Engineer: The target is an HTH LysR-type domain-containing protein from Pseudomonadota: MELRHLRYFQVLGETLNFTRAAERLHIAQPPLSRQIQQLEDELGVLLLERGRPLRLTAAGRFFYEHSNRVLEQLGKVCDNTRRIGLGHKTWLGIGFAPRPCTACCRN

The starting nanobody, numbered sequentially, is: QVQLVESGGGLVQAGGSLRLSCAASGFTFSSKNMYWYRQAPGKEREWVAAIAANGRSTEYADSVKGRFTISRDNAKNTVYLQMNSLKPEDTAVYYCYVDAHGDYWGQGTQVTVSA

Folding the sequences together gives this model.
Amino acid sequence: MELRHLRYFQVLGETLNFTRAAERLHIAQPPLSRQIQQLEDELGVLLLERGRPLRLTAAGRFFYEHSNRVLEQLGKVCDNTRRIGLGHKTWLGIGFAPRPCTACCRN
Amino acid sequence: QVQLVESGGGLVQAGGSLRLSCAASGFTFSSKNMYWYRQAPGKEREWVAAIAANGRSTEYADSVKGRFTISRDNAKNTVYLQMNSLKPEDTAVYYCYVDAHGDYWGQGTQVTVSA
Repeated sequence: MELRHLRYFQVLGETLNFTRAAERLHIAQPPLSRQIQQLEDELGVLLLERGRPLRLTAAGRFFYEHSNRVLEQLGKVCDNTRRIGLGHKTWLGIGFAPRPCTACCRN
Repeated sequence: QVQLVESGGGLVQAGGSLRLSCAASGFTFSSKNMYWYRQAPGKEREWVAAIAANGRSTEYADSVKGRFTISRDNAKNTVYLQMNSLKPEDTAVYYCYVDAHGDYWGQGTQVTVSA
């Protein structure tokens, strides 16, 4: 399971539309669809009802909610790591800036 | 070389039943979710049903819920679509689909439901 799978599924869960999700992610729609199907294959369950409109299954809603929390926490870890590495001059005892780390979520 | 071959289509009266089969080869069938789609004349291809690799999770389009049943036999590398209580609106070419490092479609099988 790749972090890319979680990011792609997050955007798809927000848009419920493959074309809009692909545009938001700045990729073509076929690669997005393949990554979502790979995620489903790896989990051994269906995450989507692929009708019109596109909907999440119960498993899809569960994965959407919980995977979003994983991505959020990773963003906090990356932000804190950067502050520690750059803050050796400032002794930051507080103030984790709440900003997602997109570089750590790449791949 | 991935191949999907559908069979079992035909002409049937409304209220009747058909069972479609899709024989698969060229990939590890038991590790892949399998799908049925259909395309009526002048319409876009639409999703009908899906089944997880382990056969324990299935999903259906609203228009076929309660009438169609997807199943699979991993020993025979075959996915099935049992279609009951058929309606003229079910008339279409039915396609088997898999993503096996690329999109693969069968040639399709015609289902025609007469009033």

Analyst: Every structure and outcome here comes from a prediction model, not from a measurement.

Engineer: What does Tyr35→Val in the binder's CDR1 do?

Analyst: It is predicted to impair binding severely. Tyr35 hydrogen-bonds to the target's Glu40 and rests against its Arg50. Valine is short and has no hydroxyl, which may matter here, but the model finds no reliable pose to inspect.

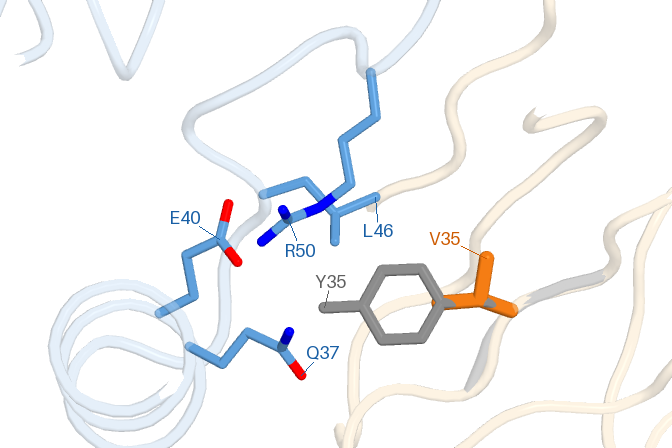
Tyr35→Val overlaid on the earlier pose, with the old side chain gray, the new one orange and target Gln37, Glu40, Leu46 and Arg50 blue. Dashes in these pictures mark polar contacts in a single prediction; the text goes by what most predictions agree on, which may be fewer bonds.

Engineer: And Asp99→Lys in CDR3?

Analyst: By the model, that design is far less likely to bind. Asp99 lies against the target's Arg34, so lysine would plausibly bring two positive charges together. Its placement is uncertain.

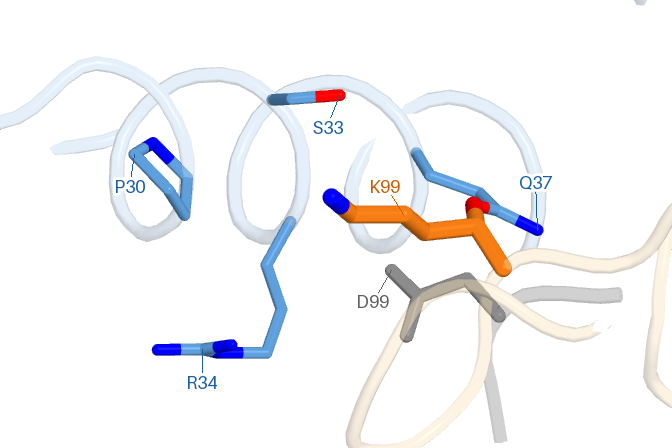
Asp99→Lys with target Ser33, Arg34 and Gln37.

Engineer: How about Tyr35→Glu with Thr58→Ile in CDR2?

Analyst: Computed binding drops sharply, with no dependable pose. Glutamate would put an acid near the target's Glu40, while Thr58 only grazes target Leu46. Repulsion is plausible, but the replacements aren't separated.

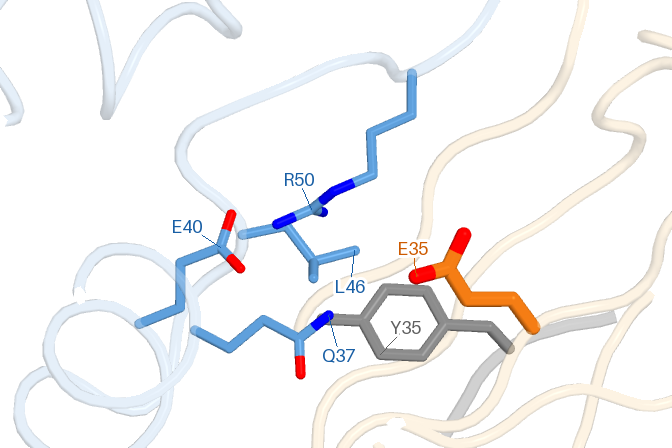
Tyr35→Glu with target Gln37, Glu40 and Arg50.

Engineer: What about Asn33→Trp in CDR1 plus Asp99→Thr?

Analyst: The pair is predicted to destabilize the complex greatly. Asn33 hydrogen-bonds to the target's Asp41 through both backbone and side chain. Tryptophan may be too bulky there, and threonine removes the charge beside target Arg34. No convincing pose emerges.

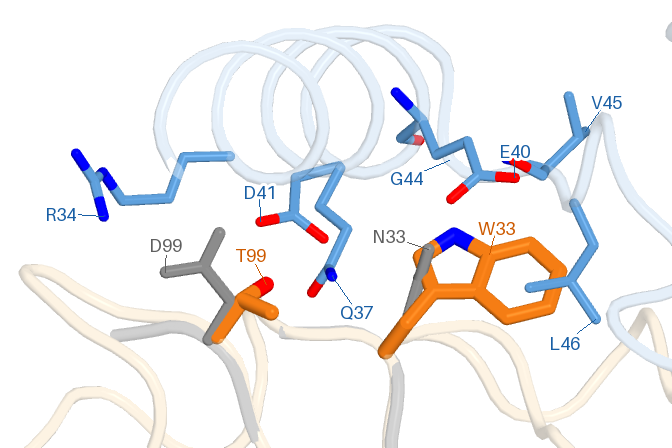
Asn33→Trp and Asp99→Thr overlaid on the earlier pose, with target Arg34 and Asp41.

Engineer: And Asn33→His together with Tyr35→Ser?

Analyst: Predicted affinity is much lower. Both residues that hydrogen-bond to the target's acidic Glu40 and Asp41 change at once. The model cannot place this binder confidently, and neither replacement can be singled out.

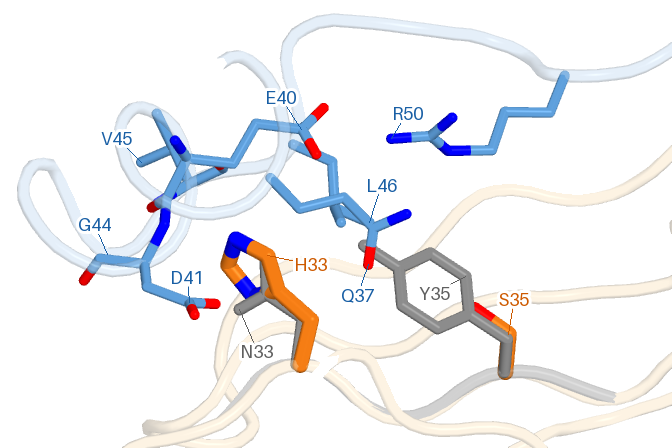
Asn33→His and Tyr35→Ser overlaid on the earlier pose, with target Glu40, Asp41 and Arg50.

Engineer: What happens with Glu59→Thr in CDR2 and Gly102→Asp in CDR3?

Analyst: Computed binding goes up, making this the best design so far. Glu59 touches the target's Leu46 and Thr57 but sits close to its Glu49, a like charge. Neutral threonine lies against both Leu46 and Glu49, probably easing the repulsion. Position 102 only brushes target Arg34 either way, though it may contribute.

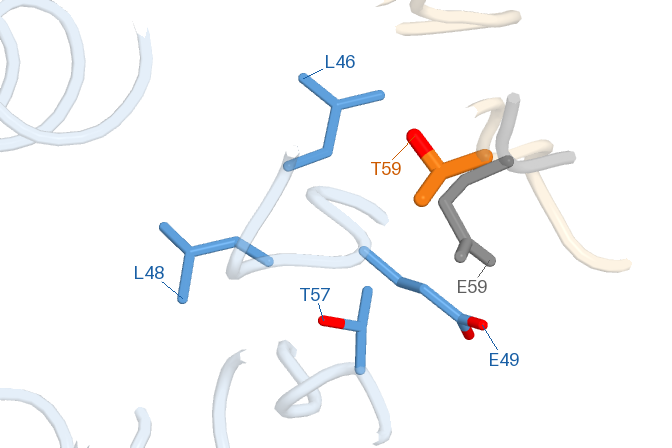
Glu59→Thr with target Leu46, Glu49 and Thr57.

Engineer: From that design, what do Ala52→Phe in CDR2 and Asp99→Glu do?

Analyst: They are predicted to impair binding heavily, leaving no trustworthy pose. Ala52 skims the target's Gly44, Val45 and Leu46, where a ring may not fit. Asp99 now forms a salt bridge with target Arg34, which longer glutamate might misalign.

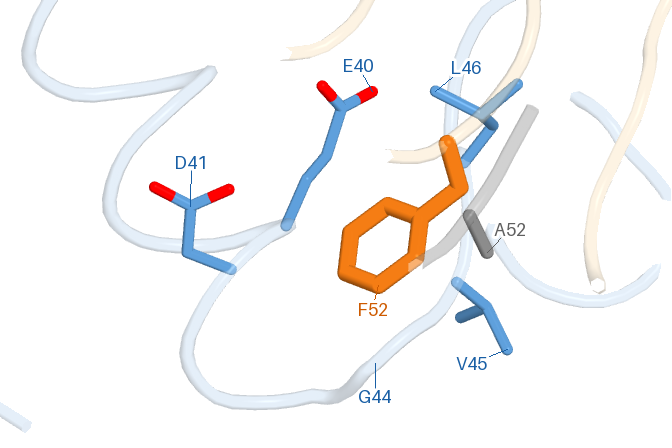
Ala52→Phe with target Gly44, Val45 and Leu46.

Engineer: And Asp99→Asn alone?

Analyst: Predicted affinity is much higher, and this becomes the best design so far. The salt bridge gives way to a hydrogen bond with the backbone of target Arg34, plus packing against Arg34 and Gln37. Asparagine is about the size of aspartate but can donate hydrogen bonds, which seems to suit this helix. The binder's Tyr35 also gains contact with Gln37, and its Asp103 with Arg34.

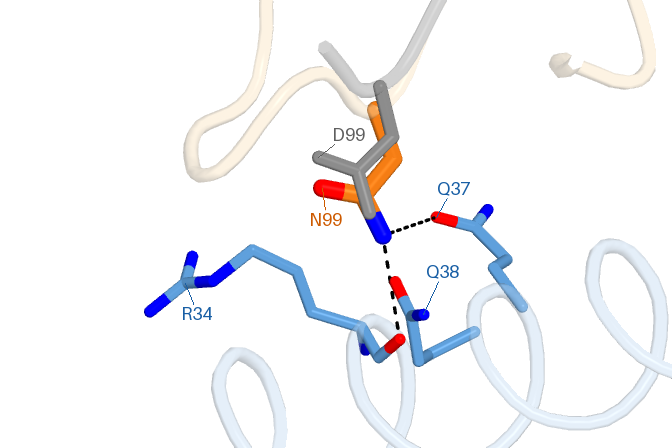
Asp99→Asn with target Arg34, Gln37 and Gln38.

Engineer: What about Ala53→Gly in CDR2 with Asp102→Gly?

Analyst: The model rates it more likely to bind, so both carry forward. Position 53 has no stable target contact before or after, and position 102 gives up a salt bridge it had formed with target Arg34. However, the binder's Asn54 gains a hydrogen bond to the backbone of target Gly44, and its Ser57 meets target Val45. Glycine may let CDR2 settle closer, but neither replacement is isolated.

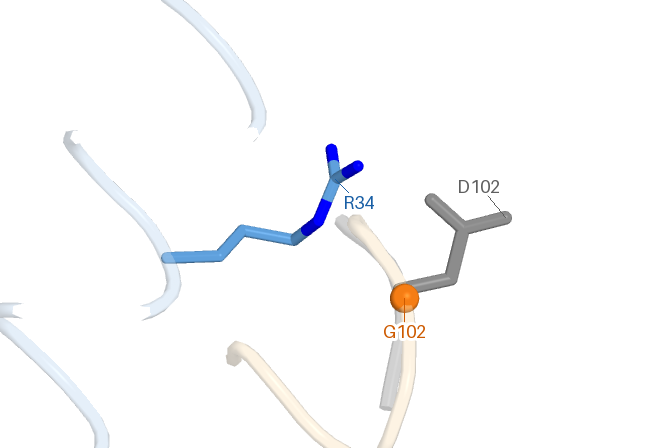
Asp102→Gly with target Arg34.

Engineer: How do Asn54→Tyr and Gly102→Tyr fare?

Analyst: Computed binding goes down. Tyr54 leans on the target's Gly44 without the backbone hydrogen bond, and binder Ser57 loses target Val45. Tyr102 finds no lasting partner, so the added rings apparently offer little in return.

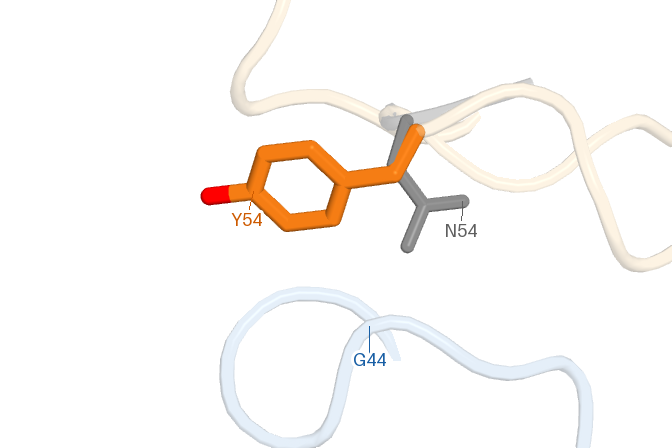
Asn54→Tyr with target Gly44.

Engineer: What does Ala50→Phe in CDR2 do?

Analyst: It is predicted to destabilize the complex substantially. Alanine sits against the target's Leu46, and phenylalanine reaches Val45 too. The binder's Asn33 and Tyr35 gain hydrogen bonds to target Glu40, and its Trp47 trades target Gly51 for Leu46. But Asn33 loses Leu46 and Asn54 loses its bond to Gly44, suggesting that the ring pushes a snug interface out of register.

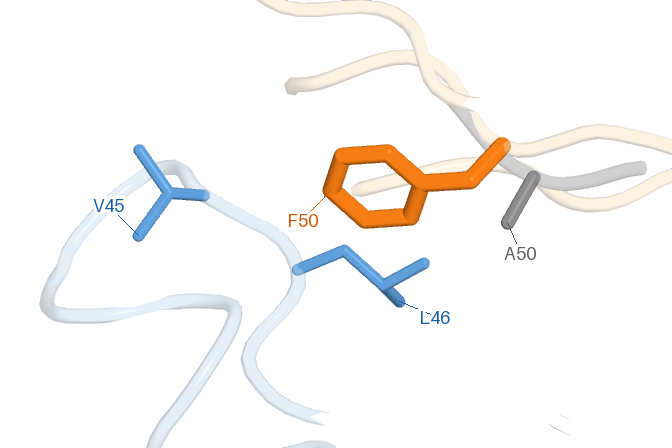
Ala50→Phe with target Val45 and Leu46.

Engineer: And Asn33→Asp with Gly102→Ser?

Analyst: Predicted affinity falls a long way. Asp33 keeps the backbone hydrogen bond to the target's Asp41 but loses the side-chain one, and puts negative charge beside Glu40 and Asp41. That seems the likelier cause, since position 102 still only grazes target Arg34.

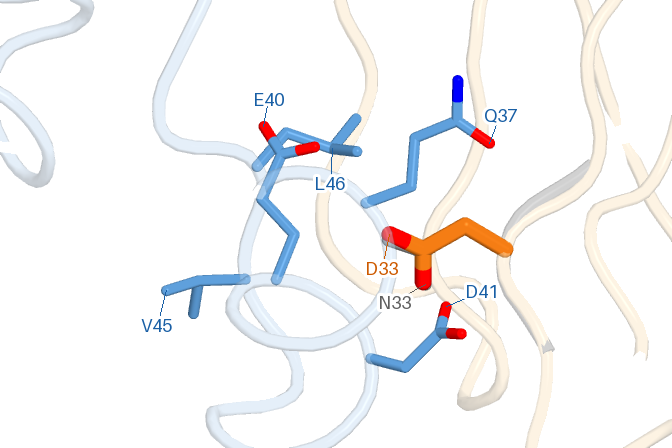
Asn33→Asp with target Glu40, Asp41 and Leu46.

Engineer: What about Asn99→Asp and Asp103→Glu, both in CDR3?

Analyst: This design is far less likely to bind, by the model. Position 99 loses its hydrogen bonds to the target's Arg34 and Gln37, and position 103 loses its salt bridge to Arg34. Binder Asn33 also lets go of target Asp41 and bonds to Glu40. Negative charge alone evidently does not secure Arg34.

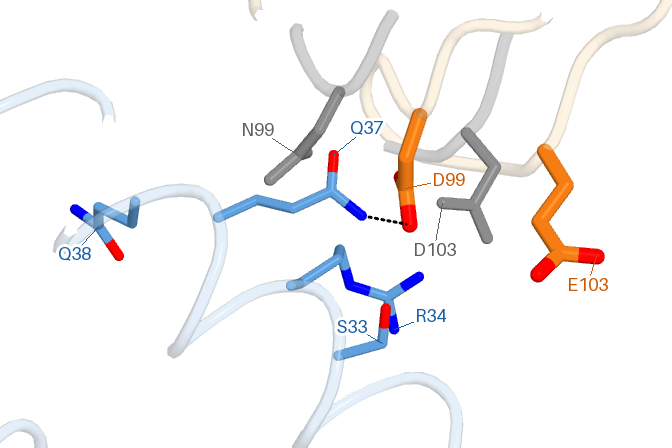
Asn99→Asp and Asp103→Glu with target Ser33, Arg34 and Gln37.

Engineer: And Ile51→Leu in CDR2?

Analyst: Computed binding is about unchanged, so Ile51 stays. Both similar hydrophobic residues make only glancing contact with the target's Leu46.

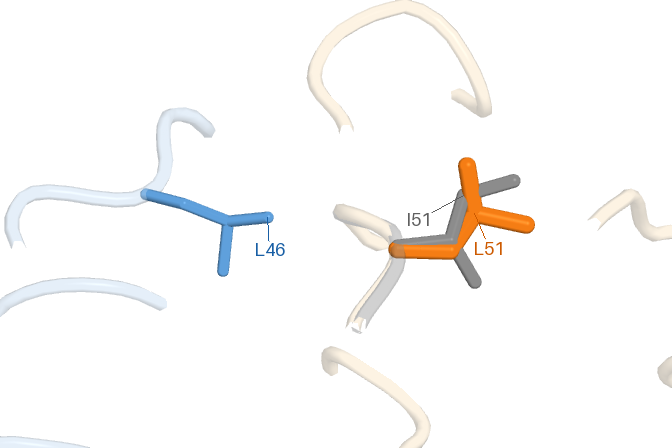
Ile51→Leu with target Leu46.

Engineer: How about Ala52→Asp plus Asp103→Ser?

Analyst: They are predicted to impair binding. Asp52 presses on the target's hydrophobic Val45, while the binder's Asn54 and Ser57 lose their contacts with Gly44 and Val45. Ser103 cannot keep the salt bridge to target Arg34, and binder Tyr35 loses target Gln37. Either replacement could be responsible.

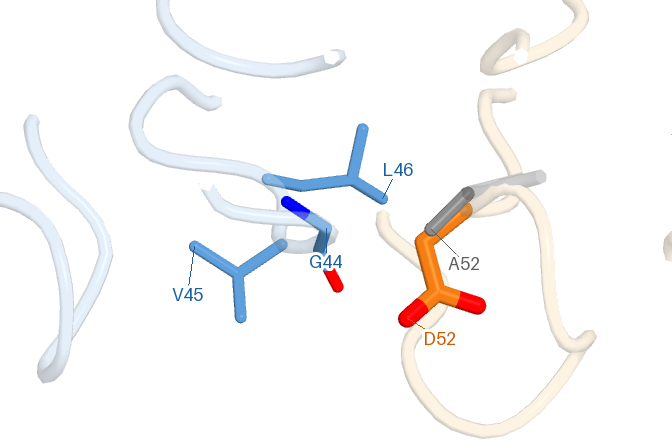
Ala52→Asp with target Gly44, Val45 and Leu46.

Engineer: What happens with Ser31→Asn in CDR1 and Ala50→Leu?

Analyst: Computed binding drops steeply, and the pose becomes unreliable. Ser31 hardly reaches the target's Asp41, whereas Ala50 lies directly against its Leu46. Given the phenylalanine result, crowding at position 50 is the likelier explanation.

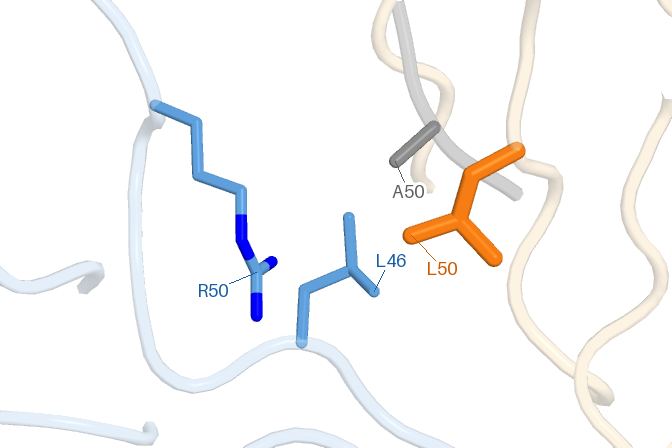
Ala50→Leu with target Leu46 and Arg50.

Engineer: And Tyr35→Ser by itself?

Analyst: Predicted affinity stays about level, and Tyr35 is retained. Serine gives up the ring's contacts with the target's Gln37 and Arg50. Binder Asn99 loses its hydrogen bond to Gln37, while Asn33 packs less on target Asp41 and gains a bond to Glu40. The ring seems dispensable in this design, perhaps because the interface is now better supported elsewhere than in the starting one.

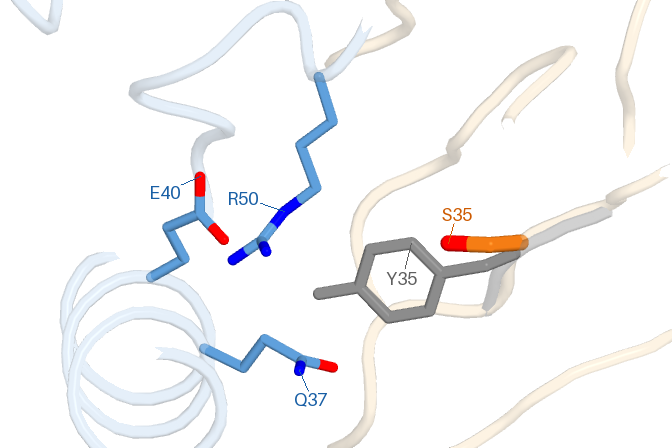
Tyr35→Ser with target Gln37, Glu40 and Arg50.

Engineer: What about Lys32→His in CDR1 with Asn99→Asp?

Analyst: They are predicted to destabilize the complex markedly. Histidine, mostly uncharged, loses lysine's salt bridge to the target's Asp41. Asp99 forms one with target Arg34 but gives up the amide's hydrogen bonds, and the binder's Tyr97 and Asp103 lose packing on Gln37 and Arg34, respectively. This fits a preference for asparagine, though Lys32 may matter too.

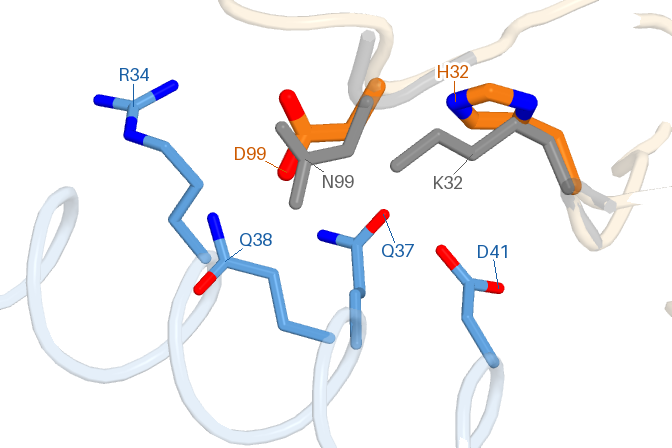
Asn99→Asp and Lys32→His with target Arg34, Gln37 and Asp41.

Engineer: And Asn54→Gln?

Analyst: It is about equally likely to bind, by the model, so Asn54 stays. The longer amide loses the hydrogen bond to the backbone of target Gly44 and finds no other partner, suggesting that this bond is not essential.

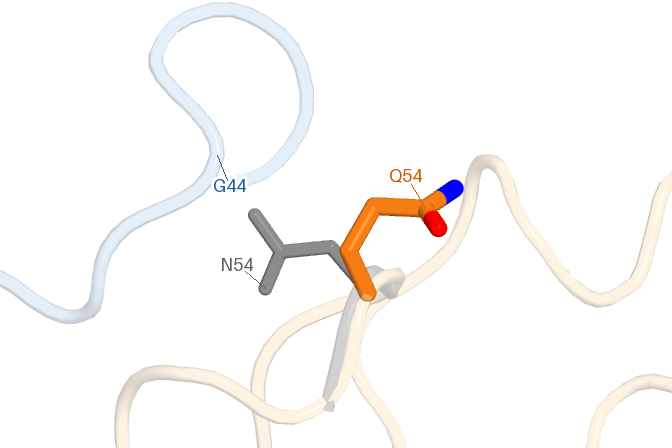
Asn54→Gln with target Gly44.

Engineer: Which design is best overall?

Analyst: The one carrying Ala53→Gly, Glu59→Thr and Asp99→Asn, with position 102 back at glycine. Its predicted affinity is far higher than the starting design's, and its modelled interface is confident: QVQLVESGGGLVQAGGSLRLSCAASGFTFSSKNMYWYRQAPGKEREWVAAIAGNGRSTTYADSVKGRFTISRDNAKNTVYLQMNSLKPEDTAVYYCYVNAHGDYWGQGTQVTVSA

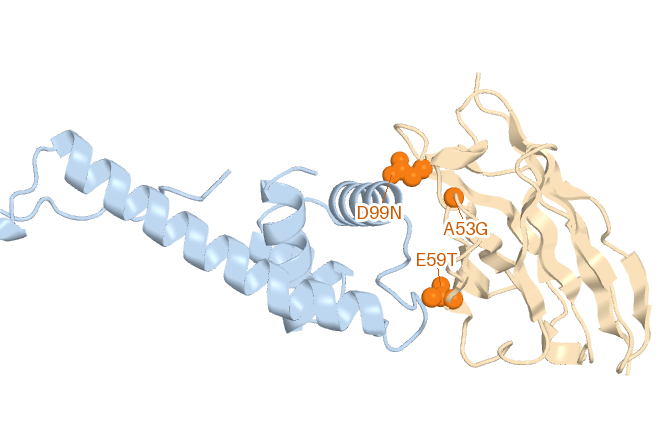
The final complex, with the target pale blue, the binder pale orange and side chains that differ from the start as orange spheres.

Engineer: What does this target want from a binder?

Analyst: Along the target's helix, the predictions favor well-placed polar groups. The clearest is a neutral amide at binder position 99, bonding to Arg34's backbone and to Gln37, flanked by Tyr97 on Gln37 and Asp103 pairing with Arg34. Target Asp41 suits a positive charge at position 32 and a compact hydrogen-bond donor at 33.

Against the target's loop around Leu46, they favor small residues at binder positions 50, 52 and 53, and neutral threonine at 59 beside Glu49. In the framework, Trp47 covers target residues 49 to 51, while Glu44, Asp62 and Lys65 pair with Arg52, Arg55 and Glu49, though none of these is varied. Positions 35, 51 and 54 each tolerate a replacement in the best design.

The predictions argue against bulk at position 50 and probably 52, a charge in place of Asn99, and acids facing the target's Glu40, Asp41 or Glu49.